# Antibody substitutions at the surface of TsaE

A loop lysine stood out in this site, met by two heavy-chain loops of the starting antibody Fv and followed closely by a helix bearing both acidic and hydrophobic side chains. It belonged to the target, the tRNA threonylcarbamoyladenosine biosynthesis protein TsaE from Bacteroidota.

Target sequence: MQIEIKKLETIQPAAREFIDQMGDRTVFAFYGGMGAGKTTFIKAVCKELGVTETVASPTFAIINEYKGGNGEPIYHFDFYRIHKLEEVFDFGYEDYLYSGHTCFIEWPELVEQILPENTVKLSIRETGDGSRIIESIS

Starting Fv: VH: QITLKESGPTLVKPTQTLTLTCTVSGFSLTSYGVNWIRQPPGKALEWLGVIYSKDPKFYNAAFMSRLTITKDNSKNQVVLTMNNMDPVDTATYYCARDGDDTVPYVFGYWGQGTLVTVSS VL: DIQMTQSPSSLSASVGDRVTITCKASQDIYEFLAWYQQKPGKAPKLLIYDASSLQTGVPDRFSGSGYGTDFTFTISSLQPEDIATYFCQQGLTLPPTFGQGTKLEIK

This is the structural model for those sequences.
């Protein structure tokens, strides 16, 4: 998968394209540094999935849950602020990642060993002209 | 006071199994994971693996086929077992714990290490 | 695995000198870099984590900087007790990996 976001104003068409390419896959890990646009894109995808709640990075809570337009939960993770890996084990991450519901993961690098084998790994990076590229990591 | 101490044989013959014990004090194995890290003479440190407080274990892929880490919470002991030792496995072996305020995979507390020599 | 390369491999300096050691990662590790001091026959001692955060109890003459792939460790005014080997380490992904070290000696 490769998706380009030329400007912030075109983010919703890019989110629709992403959703069209999701298929039956549920766990999506977004690689990239701070400021790459991960949360902004996840917000756009959640909006296209019918989420009406405020979508924000759950940096301190580790996980937020949203209700999608079809009534199913959507789980949004951010692992940036973990201090001990036991925090991940303690909140019962398996109940979410193996639930069959859609999961969006920021900072998956810090917990790569716990990701399901079928996780879709994506990078998002800024180009020199301010656009963003989202693409599969092999 | 947090301490870790490695104990076990200092000489092992090629093909034998190495067993090292890390005895910890000043913290609970039900709250913290313990890592094994080795340093061949004159070379960089190599991370071997970790056992976490809830018993998930992760191993360096380079050693995974030969390596087992277990623990006994009541004895404050973490045990490294490494099969089929070879002379290239000669190293100082350390057990280590995360720092108090650090991110994961950063080691604030170390044992003094034990040199294990593998030779005929 | 992420490879960590230090420069220089050895260094001599006088007491009071500013000392700089560099570390390069084979891929982006953002700020997830640590620095350790190791004296002969001893275990490593953590000095710096997250590229620039000073571990509790470490003198403020030690500092670190960098982001991405290129990192710098500095001793602002070298002291006699700073004779050691210094290692960088990436803490982003398993396996955590270490630099080969820089041996620091006093002239």
């Amino acid at each position: 998968m490769q998706i380009e976001i030329k400007k912030l104003e075109t983010i919703q068409p890019a989110a629709r394209e992403f959703i069209d390419q999701m298929g039956d896959r549920t766990v999506f890990a977004f690689y990239g540094g701070m400021g790459a646009g991960k949360t902004t894109f996840i917000k756009a995808v959640c909006k296209e999935l019918g989420v009406t709640e405020t979508v924000a990075s759950p940096t301190f809570a580790i996980i937020n849950e949203y209700k999608g337009g079809n009534g199913e939960p959507i789980y949004h993770f951010d692992f940036y602020r973990i201090h001990k890996l036991e925090e991940v084990f303690d909140f019962g991450y398996e109940d979410y990642l193996y639930s069959g519901h859609t999961c969006f993961i920021e900072w998956p690098e810090l917990v790569e060993q716990i990701l399901p084998e079928n996780t879709v790994k994506l990078s998002i990076r800024e180009t020199g002209d301010g656009s963003r590229i989202i693409e599969s990591i092999s | 006071q947090i301490t870790l101490k490695e104990s076990g044989p200092t000489l092992v013959k090629p093909t034998q199994t190495l067993t090292l014990t890390c005895t910890v004090s000043g913290f609970s194995l039900t709250s913290y994971g313990v890592n094994w890290i080795r340093q061949p003479p004159g070379k960089a440190l190599e991370w071997l693996g970790v056992i976490y407080s809830k018993d998930p274990k992760f191993y360096n892929a380079a050693f995974m086929s030969r390596l087992t880490i277990t623990k006994d919470n009541s004895k404050n002991q973490v045990v490294l077992t490494m099969n089929n030792m070879d002379p290239v496995d000669t190293a100082t072996y350390y057990c280590a714990r995360d720092g108090d305020d650090t991110v994961p995979y950063v080691f604030g507390y170390w044992g003094q290490g034990t040199l294990v020599t593998v030779s005929s | 695995d992420i490879q960590m390369t230090q420069s220089p491999s050895s260094l001599s300096a006088s007491v009071g000198d500013r000392v700089t050691i560099t570390c390069k990662a084979s891929q982006d590790i953002y700020e997830f870099l640590a620095w350790y001091q190791q004296k002969p026959g001893k275990a490593p001692k953590l000095l710096i984590y997250d590229a620039s955060s000073l571990q509790t109890g470490v003198p403020d003459r030690f500092s670190g900087s960098g982001y991405g792939t290129d990192f710098t460790f500095t001793i602002s005014s070298l002291q006699p007790e700073d004779i050691a080997t210094y290692f960088c380490q990436q803490g982003l992904t398993l396996p955590p990996t270490f630099g080969q070290g820089t041996k620091l000696e006093i002239k």

Residues are numbered sequentially along each chain, and antibody residues are marked heavy or light. All structures and binding effects described here were computed, and none was measured.

## Trial 1: heavy Y32E and Y52L

Heavy Y32E with Y52L left predicted binding essentially unchanged, and the starting design remained the incumbent. In CDR-H1, heavy Tyr32 had rested against target Lys84, and glutamate kept that contact while adding a salt bridge. In CDR-H2, heavy Leu52 met target Leu85, Glu86 and Phe89, as the tyrosine had. Elsewhere, heavy Tyr105 lost its hydrogen bond to the backbone of target Leu110, so gains and losses may have cancelled.

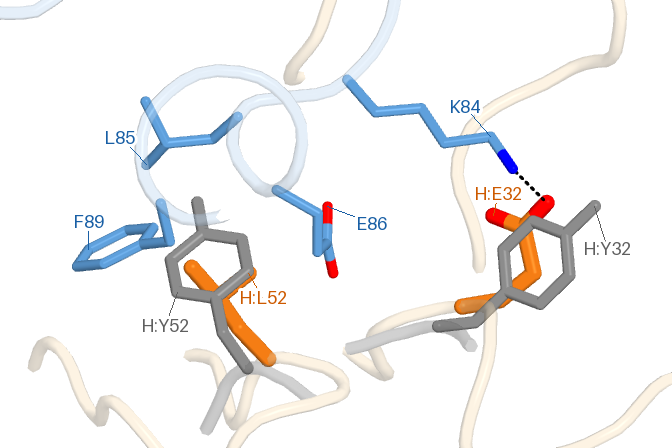
Heavy Y52L and Y32E are shown with target Lys84, Leu85, Glu86 and Phe89, with old side chains in gray, new ones in orange and target residues in blue. The close-ups each come from a single predicted structure, whose polar contacts are dashed; the discussion ignores those that don't recur across predictions.

## Trial 2: heavy D101A and light E31V

Pairing heavy D101A with light E31V reduced predicted binding. Heavy Asp101 in CDR-H3 had only grazed target His83, whereas light Glu31 in CDR-L1 had hydrogen-bonded to target Tyr80. A valine side chain cannot make that bond, which may explain the loss, but the variant had no reliable pose in which to check.

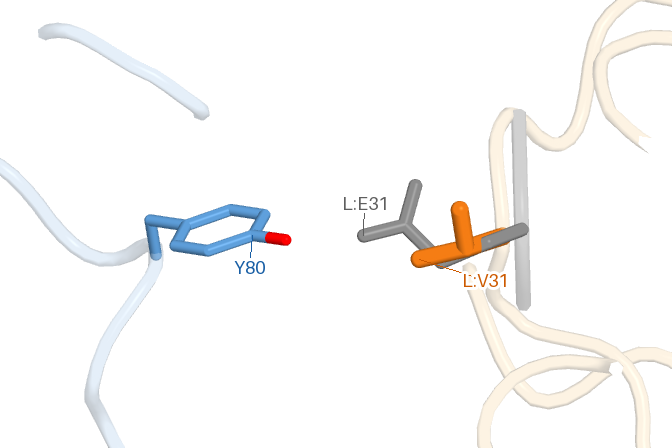
Light E31V is shown beside target Tyr80.

## Trial 3: heavy Y32E and P104E

Heavy Y32E with P104E brought a large predicted loss, and the complex could not be modelled with confidence. Heavy Pro104 in CDR-H3 had lain against target Ile82, His83 and Lys84. Because Y32E had been tolerated in trial 1, P104E was the likelier cause, perhaps because burying a carboxylate there meant stripping it of water.

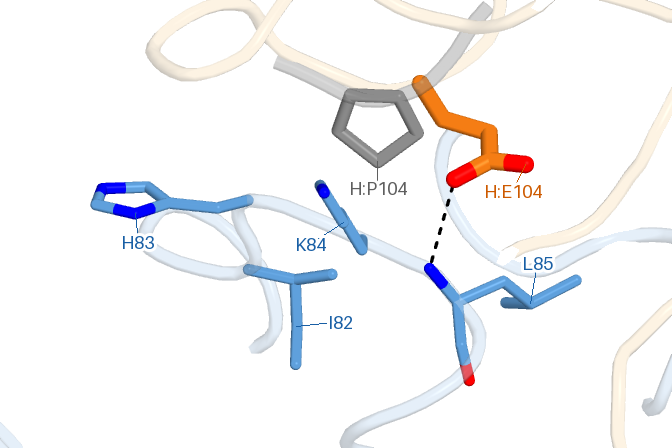
Heavy P104E is shown with target Ile82, His83, Lys84 and Leu85.

## Trial 4: heavy Y32H and F58L

With heavy Y32H and F58L, predicted binding was greatly reduced. Heavy Tyr32 had contacted target Lys84, and heavy Phe58 in CDR-H2 had leaned on target Phe89 and Gln113. Both replacements were smaller and may have covered these surfaces less well. No dependable pose emerged, and neither substitution could be singled out.

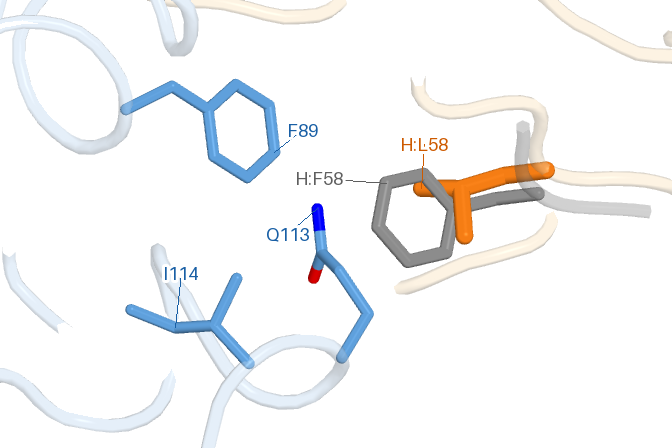
Heavy F58L is shown with target Phe89, Gln113 and Ile114.

## Trial 5: heavy P56I and V103G

Heavy P56I with V103G improved predicted binding, and this variant became the incumbent. In CDR-H2, heavy Ile56 took over proline's contact with target Phe89. In CDR-H3, heavy Gly103 only brushed target Ile82 and His83, like the valine before it. The contacts therefore did not explain the gain. Isoleucine may have fitted the aromatic ring better, or glycine may have let its loop relax.

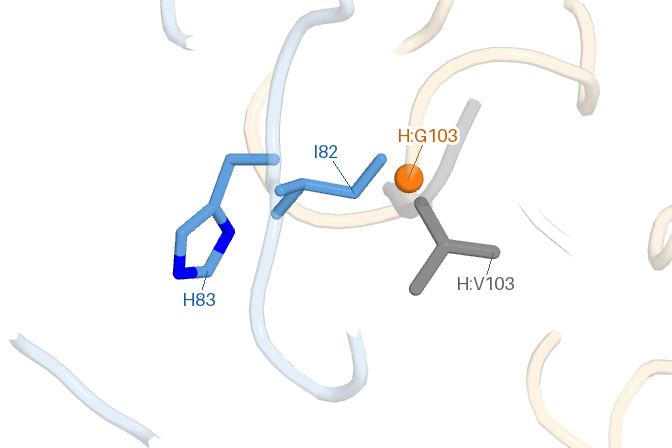
Heavy V103G is shown beside target Ile82 and His83.

## Trial 6: light E31V and L92K

Light E31V and L92K together produced a large predicted loss against the new incumbent, leaving no trustworthy pose. Light Glu31 had touched and hydrogen-bonded to target Tyr80, while light Leu92 in CDR-L3 had sat against target Glu109 and Leu110. Lysine could in principle pair with that glutamate, but any such benefit seemed outweighed by giving up a hydrogen bond and leucine's nonpolar fit.

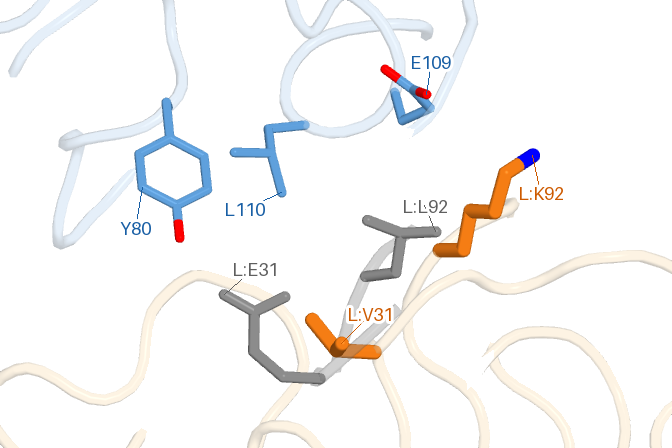
Light L92K and E31V are shown with target Tyr80, Glu109 and Leu110.

## Trial 7: heavy Y32N and light Y30N

When heavy Y32N was combined with light Y30N, predicted binding fell sharply. Light Tyr30 in CDR-L1 had covered target Gly32, Gly33, Trp107 and Glu109, hydrogen-bonding to the last. Asparagine was probably too short to span that patch, and may also have offered target Lys84 less surface at heavy position 32. The variant's own placement was uncertain.

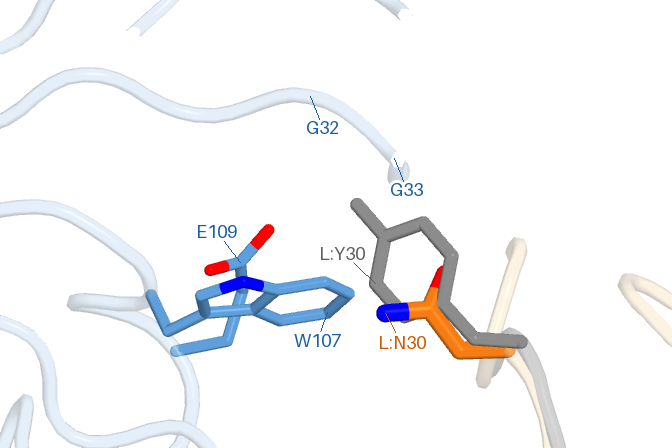
Light Y30N, laid onto the earlier design's pose, is shown with target Gly32, Gly33, Trp107 and Glu109.

## Trial 8: heavy G103S and light L94N

Heavy G103S with light L94N greatly reduced predicted binding. Heavy Gly103 had made only glancing contact with target Ile82 and His83, and light Leu94 in CDR-L3 had rested on target Gln113. Serine may have restricted the heavy loop, or polar asparagine may have packed less well than leucine. Without a reliable pose, both remained conjectures.

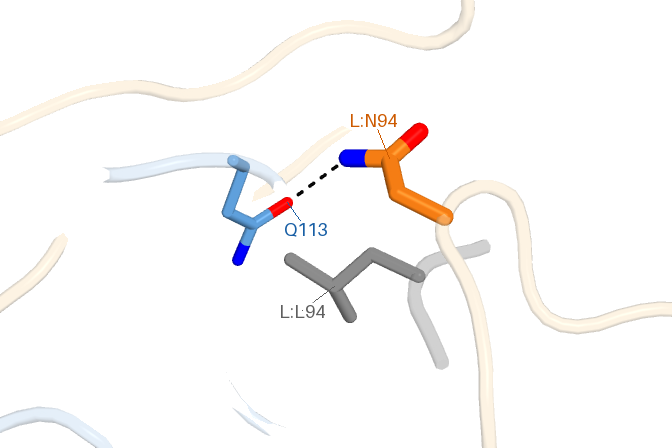
Light L94N is shown beside target Gln113.

## Trial 9: heavy S53A and F58L

The combination of heavy S53A and F58L gave a large predicted loss and no convincing pose. In the incumbent's CDR-H2, heavy Ser53 contacted target Glu86, and heavy Phe58 contacted target Phe89 and Gln113. This second loss involving F58L suggested that the aromatic ring mattered, although another substitution accompanied it each time.

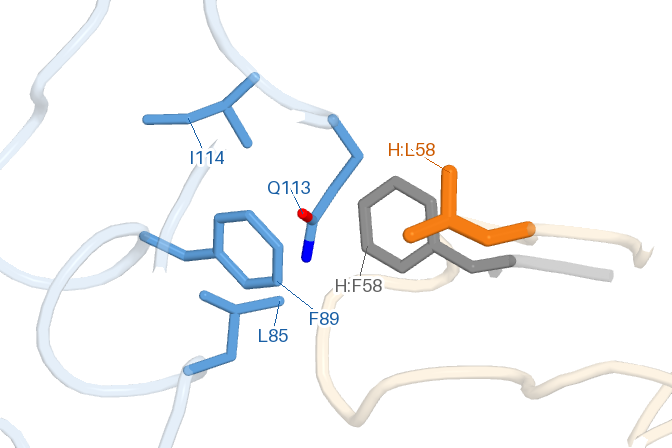
Heavy F58L is shown with target Leu85, Phe89, Gln113 and Ile114.

## Trial 10: heavy P104L and light S52T

Heavy P104L and light S52T yielded a predicted gain, and both were carried forward. In the incumbent, heavy Pro104 had met target Ile82, Lys84 and Leu85. Leucine kept those contacts and also reached target His83 and Leu110. Light position 52, in CDR-L2, had no consistent target contact as either serine or threonine.

Broader nonpolar packing at heavy position 104 was thus the plausible explanation, though it was not tested alone. That reading also fitted the loss with glutamate in trial 3.

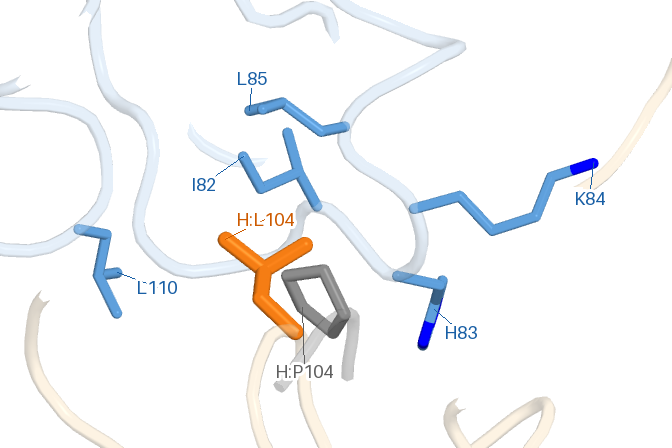
Heavy P104L is shown with target Ile82, His83, Lys84, Leu85 and Leu110.

## Trial 11: heavy S53N and light E31Y

With heavy S53N and light E31Y, predicted binding dropped far below the new incumbent's. Heavy Asn53 retained serine's backbone hydrogen bond to target Glu86 but no longer packed against it. Light Tyr31 preserved a hydrogen bond to target Tyr80 and added packing there, while neighbouring light Phe32 lost its contact with that ring. Heavy Phe58 regained contact with target Phe89. The larger side chains may have disturbed a close fit, but these modest exchanges did not fully explain so large a loss.

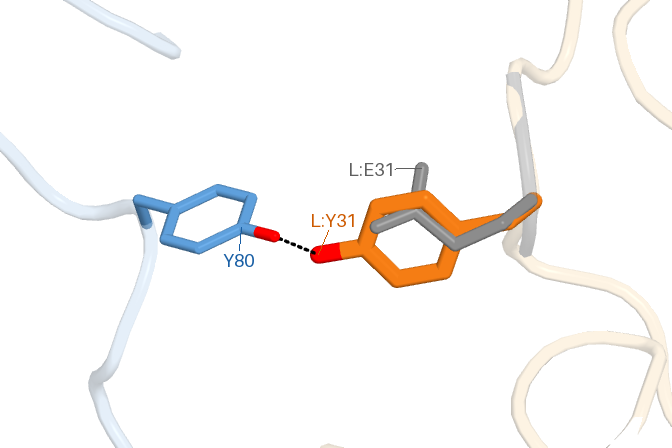
Light E31Y is shown beside target Tyr80.

## Trial 12: heavy S53R and Y105T

Heavy S53R plus Y105T led to a large predicted loss, with no well-defined pose. Heavy Tyr105 in CDR-H3 had lain against target Leu110 and hydrogen-bonded to both its backbone and target Gln113. Threonine probably could not carry a hydroxyl that far. Arginine, although complementary in charge to target Glu86, may have been too bulky where heavy Ser53 had fitted against it.

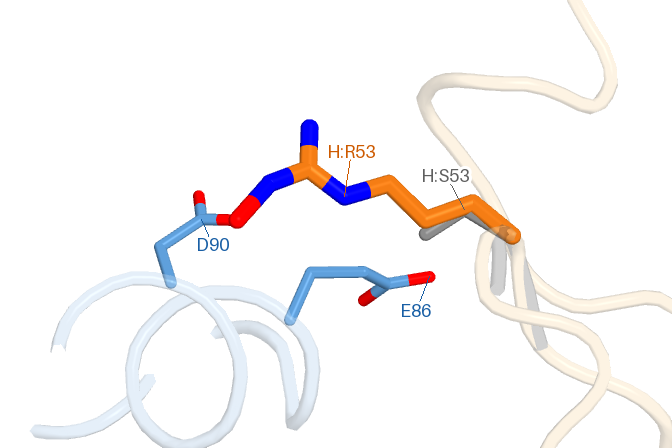
Heavy S53R is shown with target Glu86 and Asp90.

## Trial 13: heavy L104I and Y105G

After heavy L104I and Y105G, predicted binding was greatly reduced and the pose was unresolved. Glycine removed the side chain that had engaged target Leu110 and Gln113. Isoleucine branches closer to the backbone than leucine and may have fitted less well along target Ile82 to Leu85. Together with trial 12, this pointed to heavy Tyr105 without isolating it.

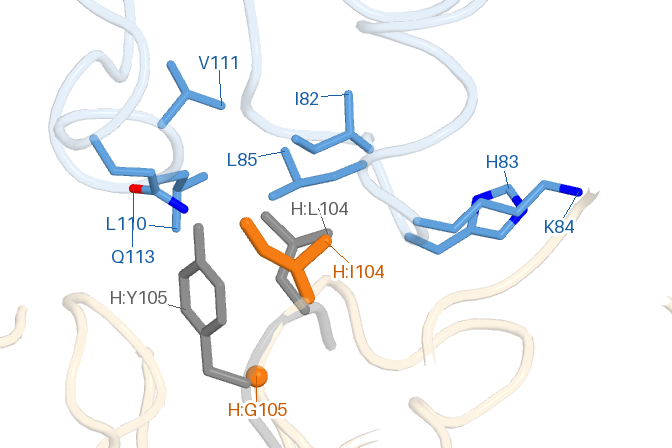
Heavy L104I and Y105G are shown with target Ile82 to Leu85, Leu110, Val111 and Gln113.

## Trial 14: heavy Y32D and D98V

Heavy Y32D with D98V improved predicted binding, and the variant replaced the incumbent. Heavy Asp32 exchanged tyrosine's packing against target Lys84 for a salt bridge, although it also lay near the like charge of target Glu86. In CDR-H3, heavy Asp98 had only skimmed target His83 and Lys84, and valine made no stable target contact.

Heavy Asp98 had been close to target Glu86 in the starting design, so removing its charge may have offset the added acid. The salt bridge could not take sole credit, since one had also formed in trial 1 without a net gain.

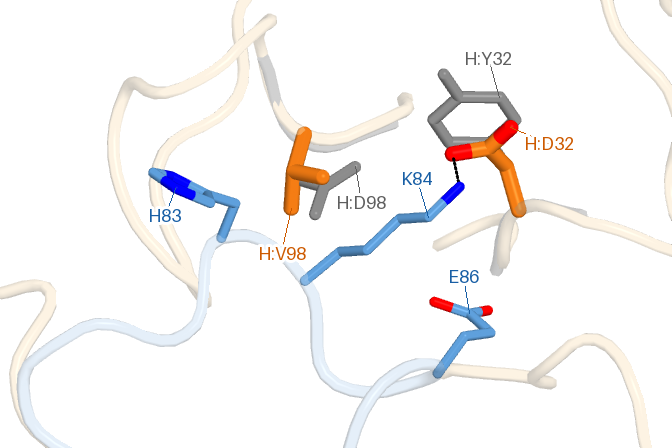
Heavy Y32D and D98V are shown with target His83, Lys84 and Glu86.

## Trial 15: light E31F and L94Y

Light E31F with L94Y resulted in a predicted loss. Light Phe31 touched target Tyr80 but lacked glutamate's hydrogen bond, while light Tyr94 kept the contact with target Gln113. Heavy Tyr105 gained packing against target Leu85 and Leu110, and light Tyr30 gained a hydrogen bond to the backbone of target Gly32. However, light Phe32 parted from target Tyr80, and light Leu92 from target Leu110. The added rings seemed to cost more existing fit than they supplied.

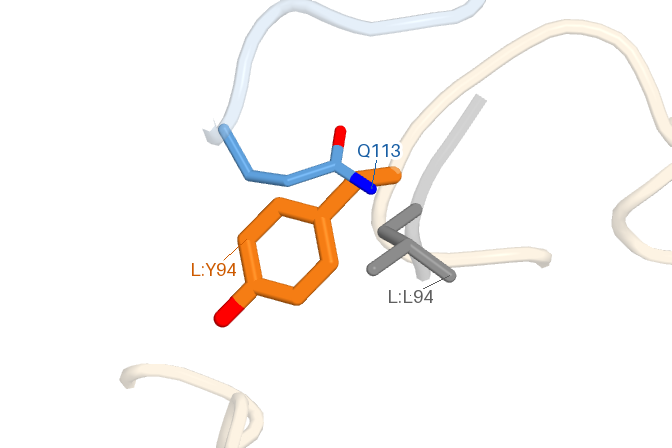
Light L94Y is shown beside target Gln113.

## The final design and what the predictions favored

The trial 14 variant was the best overall, with predicted binding greatly improved over the start. It carried heavy Y32D, P56I, D98V, V103G and P104L, plus light S52T, and its interface was modelled with confidence.

Final Fv: VH: QITLKESGPTLVKPTQTLTLTCTVSGFSLTSDGVNWIRQPPGKALEWLGVIYSKDIKFYNAAFMSRLTITKDNSKNQVVLTMNNMDPVDTATYYCARVGDDTGLYVFGYWGQGTLVTVSS VL: DIQMTQSPSSLSASVGDRVTITCKASQDIYEFLAWYQQKPGKAPKLLIYDATSLQTGVPDRFSGSGYGTDFTFTISSLQPEDIATYFCQQGLTLPPTFGQGTKLEIK

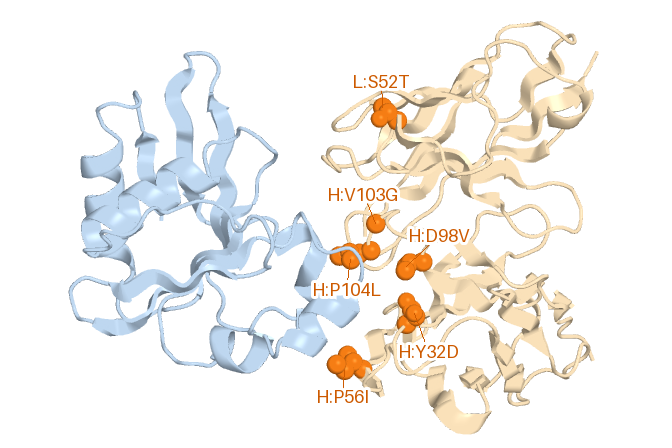
The whole final complex is shown with the target in pale blue, the binder in pale orange and the side chains that differ from the start as orange spheres.

On the heavy chain, the predictions favored Leu104 bridging the target's Ile82 to Leu85 stretch and Leu110, with a flexible Gly103 beside it. They also favored Asp32 facing target Lys84, in combination with an uncharged Val98. Target Phe89 and Gln113 suited nonpolar partners in heavy Ile56, heavy Phe58 and light Leu94, while heavy Tyr105 supplied hydrogen bonds at the end of a long ring. Around target Tyr80, Trp107, Glu109 and Leu110, the preferred light chain kept aromatic Tyr30 and Phe32, hydrogen-bonding Glu31 and nonpolar Leu92.

The predictions disfavored variants with charge at heavy 104 or light 92, smaller residues at heavy 58, heavy 105 or light 30, or replacements of heavy Ser53, light Glu31 or light Leu94. Because every substitution was tried as part of a pair, these preferences remained inferences about individual positions.